# Changes to a helical minibinder against a 14-3-3 protein

The starting design was a 66-residue minibinder that laid two helices against a largely helical surface of a eukaryotic 14-3-3 domain-containing protein.

Target sequence: MSVNASSETYLERVGIVDKSREAYQAAFDISTENMQPTHPIRLGLALNFSVFYYEILGSREQACELAKKAFDDAIAELDQLTEDSYKDSTLIMQLLRDNLTLWTSDNTEETEEGREN

Starting design: SEELLIGLKFAIEILGELLRRLVEDNDDDDDSDRLRRMIERMDKVNRILLRMLEEEIAKEEAEAAQ

Predicted structure:
């Protein structure tokens, strides 16, 4: 068996990344099955999972899709916010939207004067 | 539903450990400063989530004891 420090470190990191993706997916599924869309835990998992997709997996499309769905689902059920949790929930929703804006403005810079396709 | 919350807590705890390992693996170049800060932000959110989960589990345990 070939032991190459570069190769083993790379494979170990890929293993950690894949295990992280699986754990995020499991936690996210549990939260969507058991919590309302505005619950701060569900929103926080969506935020972290979307950042994981963007920064660690390099999957901008999936990061945006996940963040947008979590934000839109929460918007649709804003009446479920409670006075005790609304600060946490709205903070996380704002972070989701901020990330979406940042991530989508990378490729879809607002049309500036004179720009044509 | 308490058992599902406990499962969620374990998943988030595992995530925290994995994120901290990723920070250690990325501690050696300019791009890793930005990535490190982002992972630390994710870990902070994880800790807040764990606190909220612990509170919900404690609430369910108290209700079950009545």
């Amino acid at each position: 068996m070939s032991v190459n420090a570069s190769s083993e470190t790379y494979l170990e990191r890929v293993g950690i990344v894949d295990k992280s993706r699986e754990a995020y997916q499991a936690a996210f599924d549990i939260s969507t099955e058991n919590m309302q869309p505005t619950h701060p835990i569900r929103l926080g998992l969506a935020l972290n999972f979307s950042v994981f997709y963007y920064e660690i997996l390099g999957s901008r499309e999936q990061a945006c899709e996940l963040a947008k769905k979590a934000f839109d689902d929460a918007i649709a059920e804003l009446d479920q916010l409670t006075e005790d949790s609304y600060k946490d929930s709205t903070l996380i929703m704002q972070l989701l939207r901020d990330n979406l804006t940042l991530w989508t403005s990378d490729n879809t810079e607002e049309t500036e004067e004179g720009r044509e396709n | 539903s308490e058992e599902l919350l406990i499962g969620l807590k374990f998943a988030i705890e595992i995530l925290g450990e994995l994120l901290r390992r990723l920070v250690e693996d990325n501690d050696d170049d300019d791009d890793s400063d930005r990535l490190r800060r982002m992972i630390e932000r994710m870990d902070k959110v994880n800790r807040i989530l764990l606190r909220m989960l612990e509170e919900e589990i404690a609430k369910e345990e108290a209700e079950a004891a009545q």

Its first helix set Leu8, Ala11, Leu15, Leu18 and Leu22 along the target stretch from Ile16 to Met35. On its second, Met42 nestled among target Tyr24, Asn48, Val51 and Phe52, Asn46 hydrogen-bonded to target Asn48, and Arg34 formed a salt bridge with target Glu55. All structures and outcomes here came from computation, and none was measured.

1. With Leu8Phe and Leu18Ala, the mutant was expected to be a weaker binder than the starting design, which remained the incumbent. Leu8 had touched target Ala27, Ile30 and Met35, and Leu18 target Ile16, Lys19 and Ser20. The mutant could not be placed reliably, so crowding by the ring and lost packing at the alanine were only guesses.

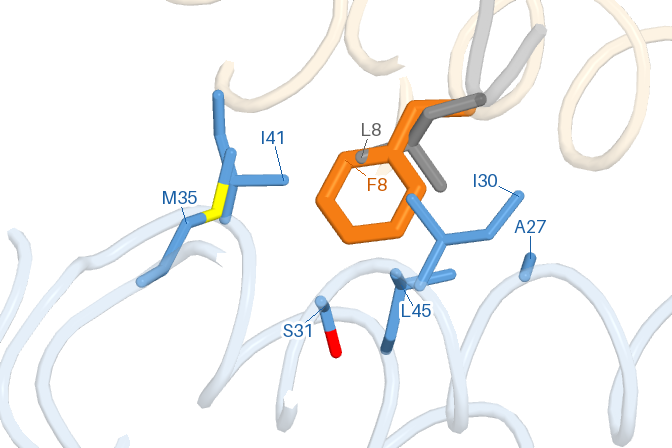
Leu8Phe, overlaid on the earlier pose near target Ala27, Ile30 and Met35, with the old side chain gray, the new one orange and target residues blue. These views use one predicted model apiece and draw its polar contacts as dashes; a bond that most other predictions lack is treated as absent in the text.

2. Met38Gln gave what was expected to be a much stronger binder, and became the incumbent. Methionine had lain against target Val51 and Glu55. Glutamine kept the Val51 contact and hydrogen-bonded to target Asn99, suggesting that an amide suited this partly polar spot. The binder also shifted, its Ala11 leaving target Ala27 to make a backbone hydrogen bond with target Tyr24.

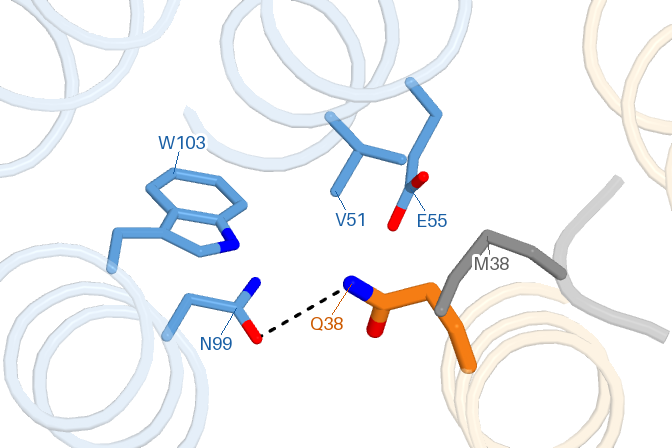
Met38Gln with target Val51, Glu55, Asn99 and Trp103.

3. Ile12Gln with Leu18Arg was expected to weaken binding. Ile12 had only grazed target Tyr24 and Asn48, whereas glutamine hydrogen-bonded to both. Arg18 kept the leucine's contact with target Ile56 but lost Val17. The bond from binder Ala11 to target Tyr24 also disappeared, so the new polar contacts may not have repaid the losses.

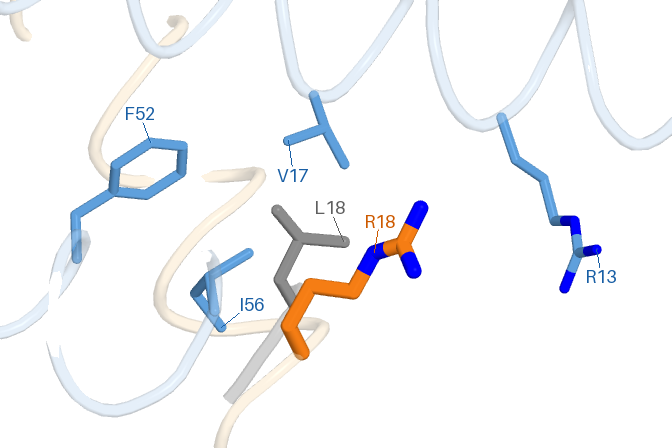
Leu18Arg with target Arg13, Val17, Phe52 and Ile56.

4. The mutant carrying Gly7Asn and Asp30Arg was expected to bind much more strongly, and both changes were kept. Asn7 rested on target Ala23, which glycine had scarcely reached, while binder Glu3 picked up target Ile30 and binder Ile14 reached target Ser20. Binder position 30 made no lasting contact before or after. Replacing a flexible glycine may have steadied the helix and filled a gap, but neither change was tried alone.

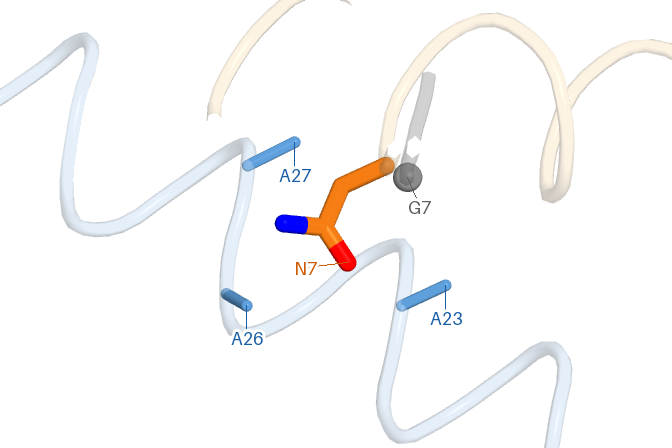
Gly7Asn with target Ala23, Ala26 and Ala27.

5. Ile12Gln, now by itself, was expected to give a weaker binder. Glutamine leaned on target Tyr24 more than isoleucine had, but binder Ala11 again lost its hydrogen bond to that residue. In both mutants, Gln12 seemed to disturb its neighbour's interaction.

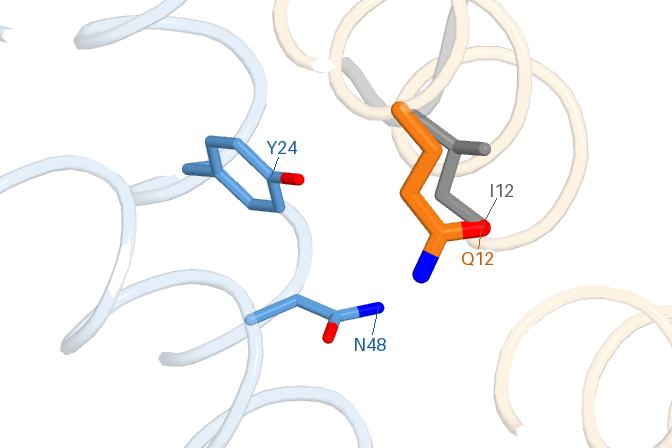
Ile12Gln with target Tyr24 and Asn48.

6. Ile14Ala and Leu35Val made for a much weaker predicted binder. Ile14 had covered target Ile16 and Ser20, whereas alanine held nothing. Leu35 had rested on target Glu55, whereas valine merely brushed Glu55 and Ile56. The binder shifted, plausibly because both helices had lost support.

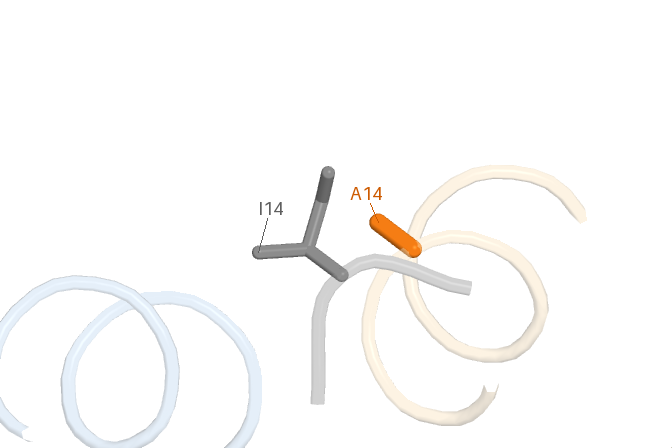
Ile14Ala, with the old binder overlaid on the new pose and no target residue near enough to draw.

7. Combining Glu3Met, Asp25Gln, Gln38Leu and Asn46Met was expected to weaken binding greatly. The binder took a different pose, with Met3 off target Ile30 and the previously free position 25 hydrogen-bonded to target Glu12. Leu38 and Met46 still touched the target, but their nonpolar side chains could not reproduce the hydrogen bonds to target Asn99 and Asn48, a likely though unisolated cost.

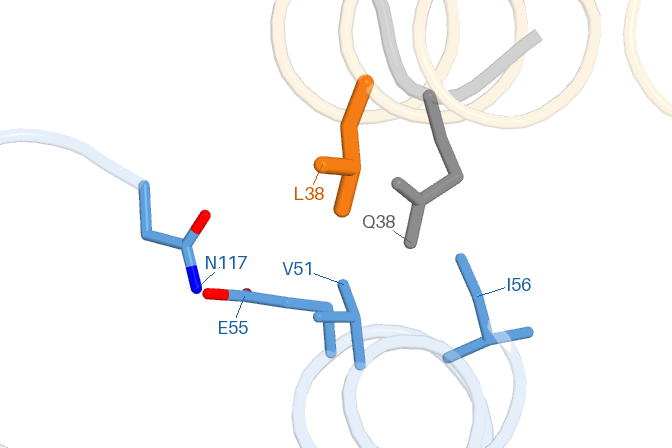
Gln38Leu near target Val51, Glu55 and Ile56, with the old binder overlaid on the new pose.

8. After Arg41Glu and Lys44Val, a much weaker binder was expected. Arg41 had lightly touched target Leu95, Asp98 and Asn99, and Lys44 target Leu91; neither replacement held a contact. Such light contacts hardly explained the size of the drop, though glutamate may have been repelled by target Asp98.

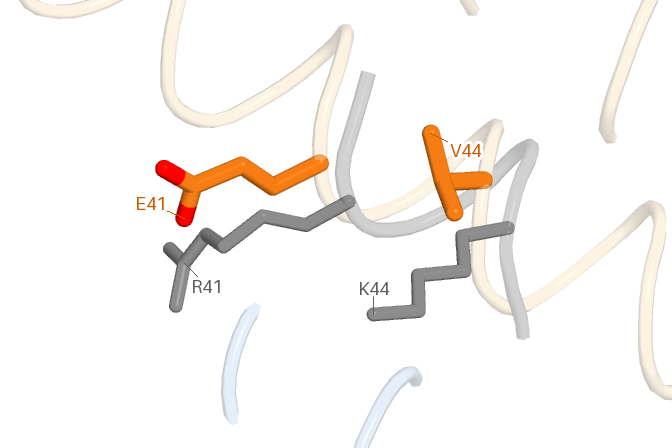
Arg41Glu and Lys44Val, with the old binder overlaid on the new pose and no target residue within drawing range.

9. Leu49Phe with Arg51His was expected to bind far more weakly than the incumbent. Phenylalanine met target Ile41 and Gly44 as leucine had, and binder position 51 stayed free. However, binder Asn46 lost its hydrogen bond to target Asn48, and binder Val45 left target Ile92. Perhaps the larger ring kept the helix from seating closely.

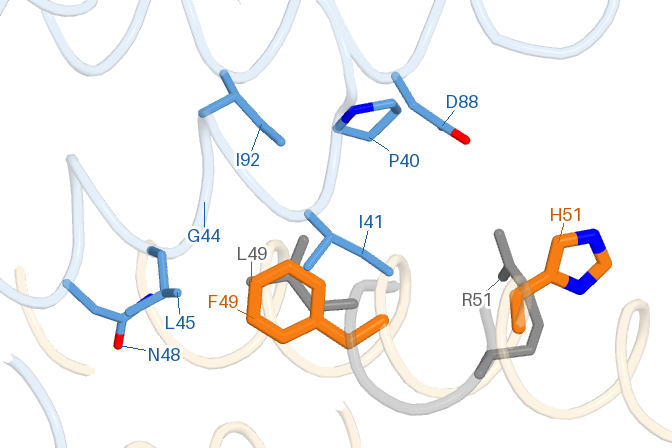
Leu49Phe and Arg51His with target Ile41, Gly44, Asn48 and Asp88.

10. Leu4Ile alone was expected to produce a much weaker binder. Leucine had spanned target Ala27 and Ile30, but isoleucine reached only Ile30, and binder Glu3, Asn7 and Ile14 each lost a contact. Since the two side chains are isomers, branching nearer the backbone probably spoiled the fit.

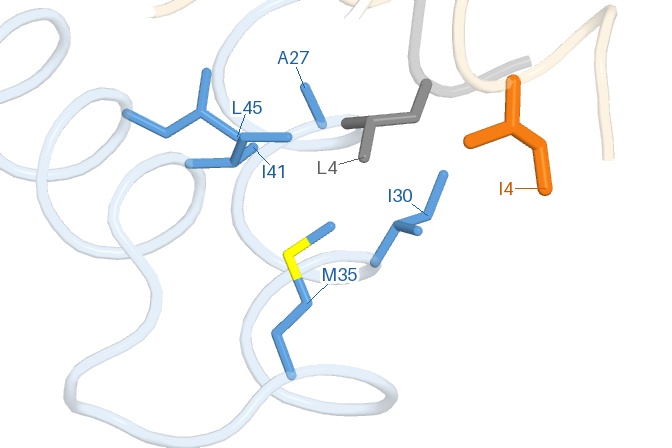
Leu4Ile with target Ala27, Ile30, Met35 and Leu45.

11. For Glu3Ala with Leu35Trp, the prediction was much weaker binding. Alanine gave up the contact with target Ile30, and tryptophan lay on target Ile56 where leucine had met Glu55. The binder shifted, its Leu4, Asn7 and Phe10 losing contacts. Either lost reach or added bulk could have been responsible.

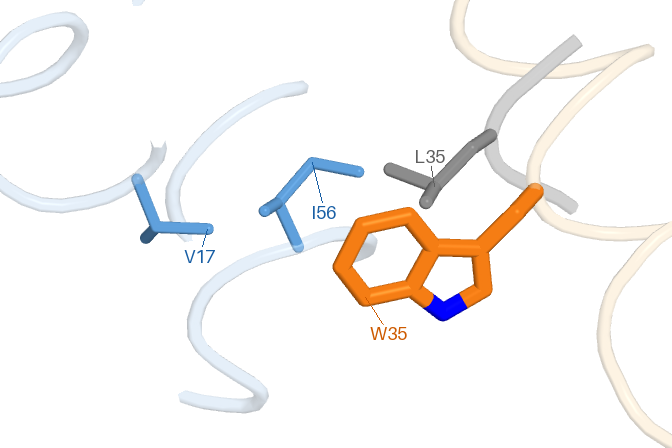
Leu35Trp near target Val17 and Ile56, with the old binder overlaid on the new pose.

12. The Leu4Lys mutant was expected to be a much weaker binder. Lysine only skimmed target Ile30 and Asn34, abandoning Ala27, and the pose moved. A charged tip presumably sat poorly on the nonpolar patch that leucine had covered.

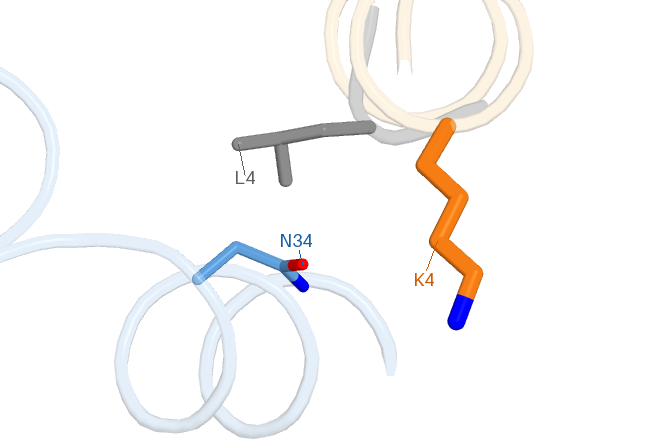
Leu4Lys near target Asn34, with the old binder overlaid on the new pose.

13. Together, Ala11Arg, Gln38Val, Lys44Asn and Leu49Ile sharply weakened predicted binding. In a shifted pose, Arg11 touched target Ala26 in place of Ala23 and Tyr24, and Val38 traded target Val51 and Asn99 for Glu55. Asn44 lost a light touch on target Leu91, while Ile49 added target Leu45. Arginine may have been too large for the alanine's site, but the effects could not be separated.

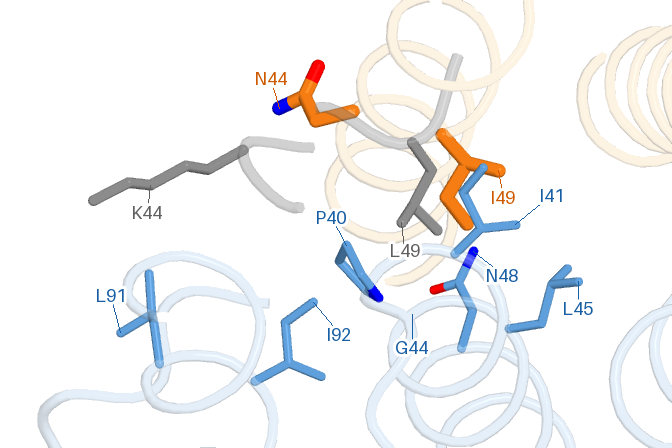
Leu49Ile and Lys44Asn with target Ile41, Gly44, Leu45 and Leu91.

14. Glu3Val, Ile12Phe, Leu18Met and Leu22Ile were expected to yield a much weaker binder. Val3 lost target Ile30, and Phe12 reached target Ile41 and Leu45. Binder positions 18 and 22 left target Ile56 and Glu55, respectively, for Ile16. Binder Met42 and Val45 both lost target Leu47, so new packing on the first helix apparently came at the second's expense.

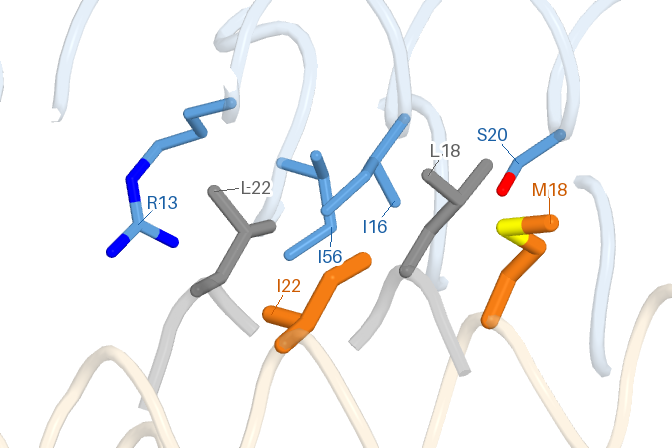
Leu18Met and Leu22Ile near target Ile16, Ser20 and Ile56, with the old binder overlaid on the new pose.

15. With Ser1Met, Leu18Arg, Met52Leu and Glu56Leu, the mutant was expected to be a stronger binder and became the incumbent. Met1 reached target Asn34 and Met35, where serine had held nothing. Leu52 retained target Pro40 and Ile41, and Leu56 lightly touched target Met35 as well as Ile41. Arg18 kept target Ile56 but approached the like charge of target Arg13. Binder Leu4 gained target Ser31 and Leu45, so fuller packing at this end may have outweighed any repulsion, though no single change could be credited.

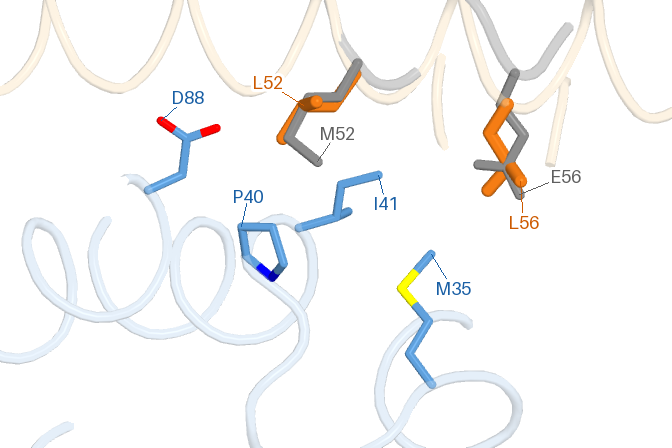
Met52Leu and Glu56Leu with target Met35, Pro40, Ile41 and Asp88.

16. Leu15Glu and Asp25Glu were expected to make binding much weaker. Leu15 had sat against target Val51, Phe52 and Ile56. In the shifted pose, Glu15 instead hydrogen-bonded to target Ser20 and Tyr24, and the formerly free position 25 formed a salt bridge with target Arg13. These polar gains probably could not replace the leucine's hydrophobic packing.

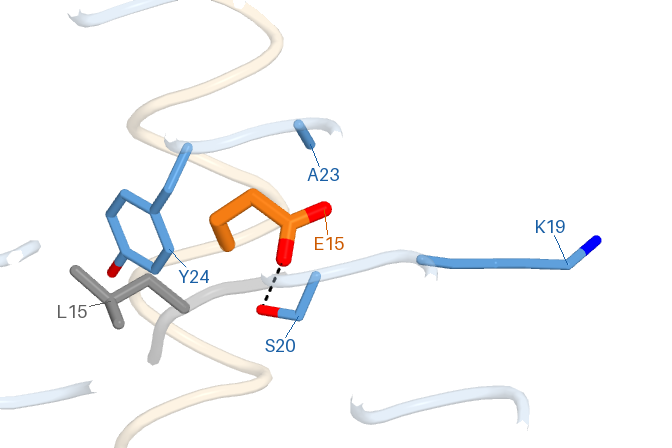
Leu15Glu near target Ser20, Ala23 and Tyr24, with the old binder overlaid on the new pose.

The best design overall was mutant 15, carrying Ser1Met, Gly7Asn, Leu18Arg, Asp30Arg, Met38Gln, Met52Leu and Glu56Leu. Its interface was confidently modelled, and it was expected to be a much stronger binder than the start.

Final design: MEELLINLKFAIEILGERLRRLVEDNDDDRDSDRLRRQIERMDKVNRILLRLLEELIAKEEAEAAQ

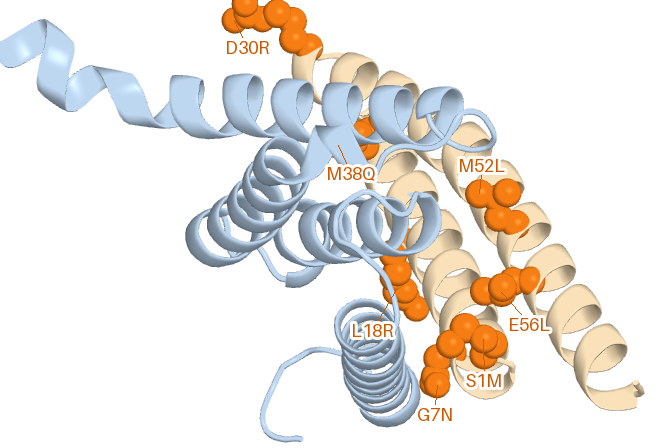
The final complex, with the target pale blue, the binder pale orange and side chains that differ from the start as orange spheres.

On the binder's first helix, the predictions favored leucine at position 4 against target Ala27, Ile30 and Leu45, a small Ala11 beside target Tyr24, isoleucine over glutamine at 12, and hydrophobic Ile14 and Leu15. On the second, they favored amides at 38 and 46 to hydrogen-bond with target Asn99 and Asn48, surrounded by nonpolar Leu35, Met42, Val45 and Leu49, with long basic side chains at 41 and 44. Binder Met1 and Asn7 extended the packing. Only positions 4, 12 and 38 were changed singly, so the other preferences were less certain. The predictions argued against charge on the hydrophobic patches, branching near the backbone at position 4, and extra bulk or new polar contacts that displaced existing interactions.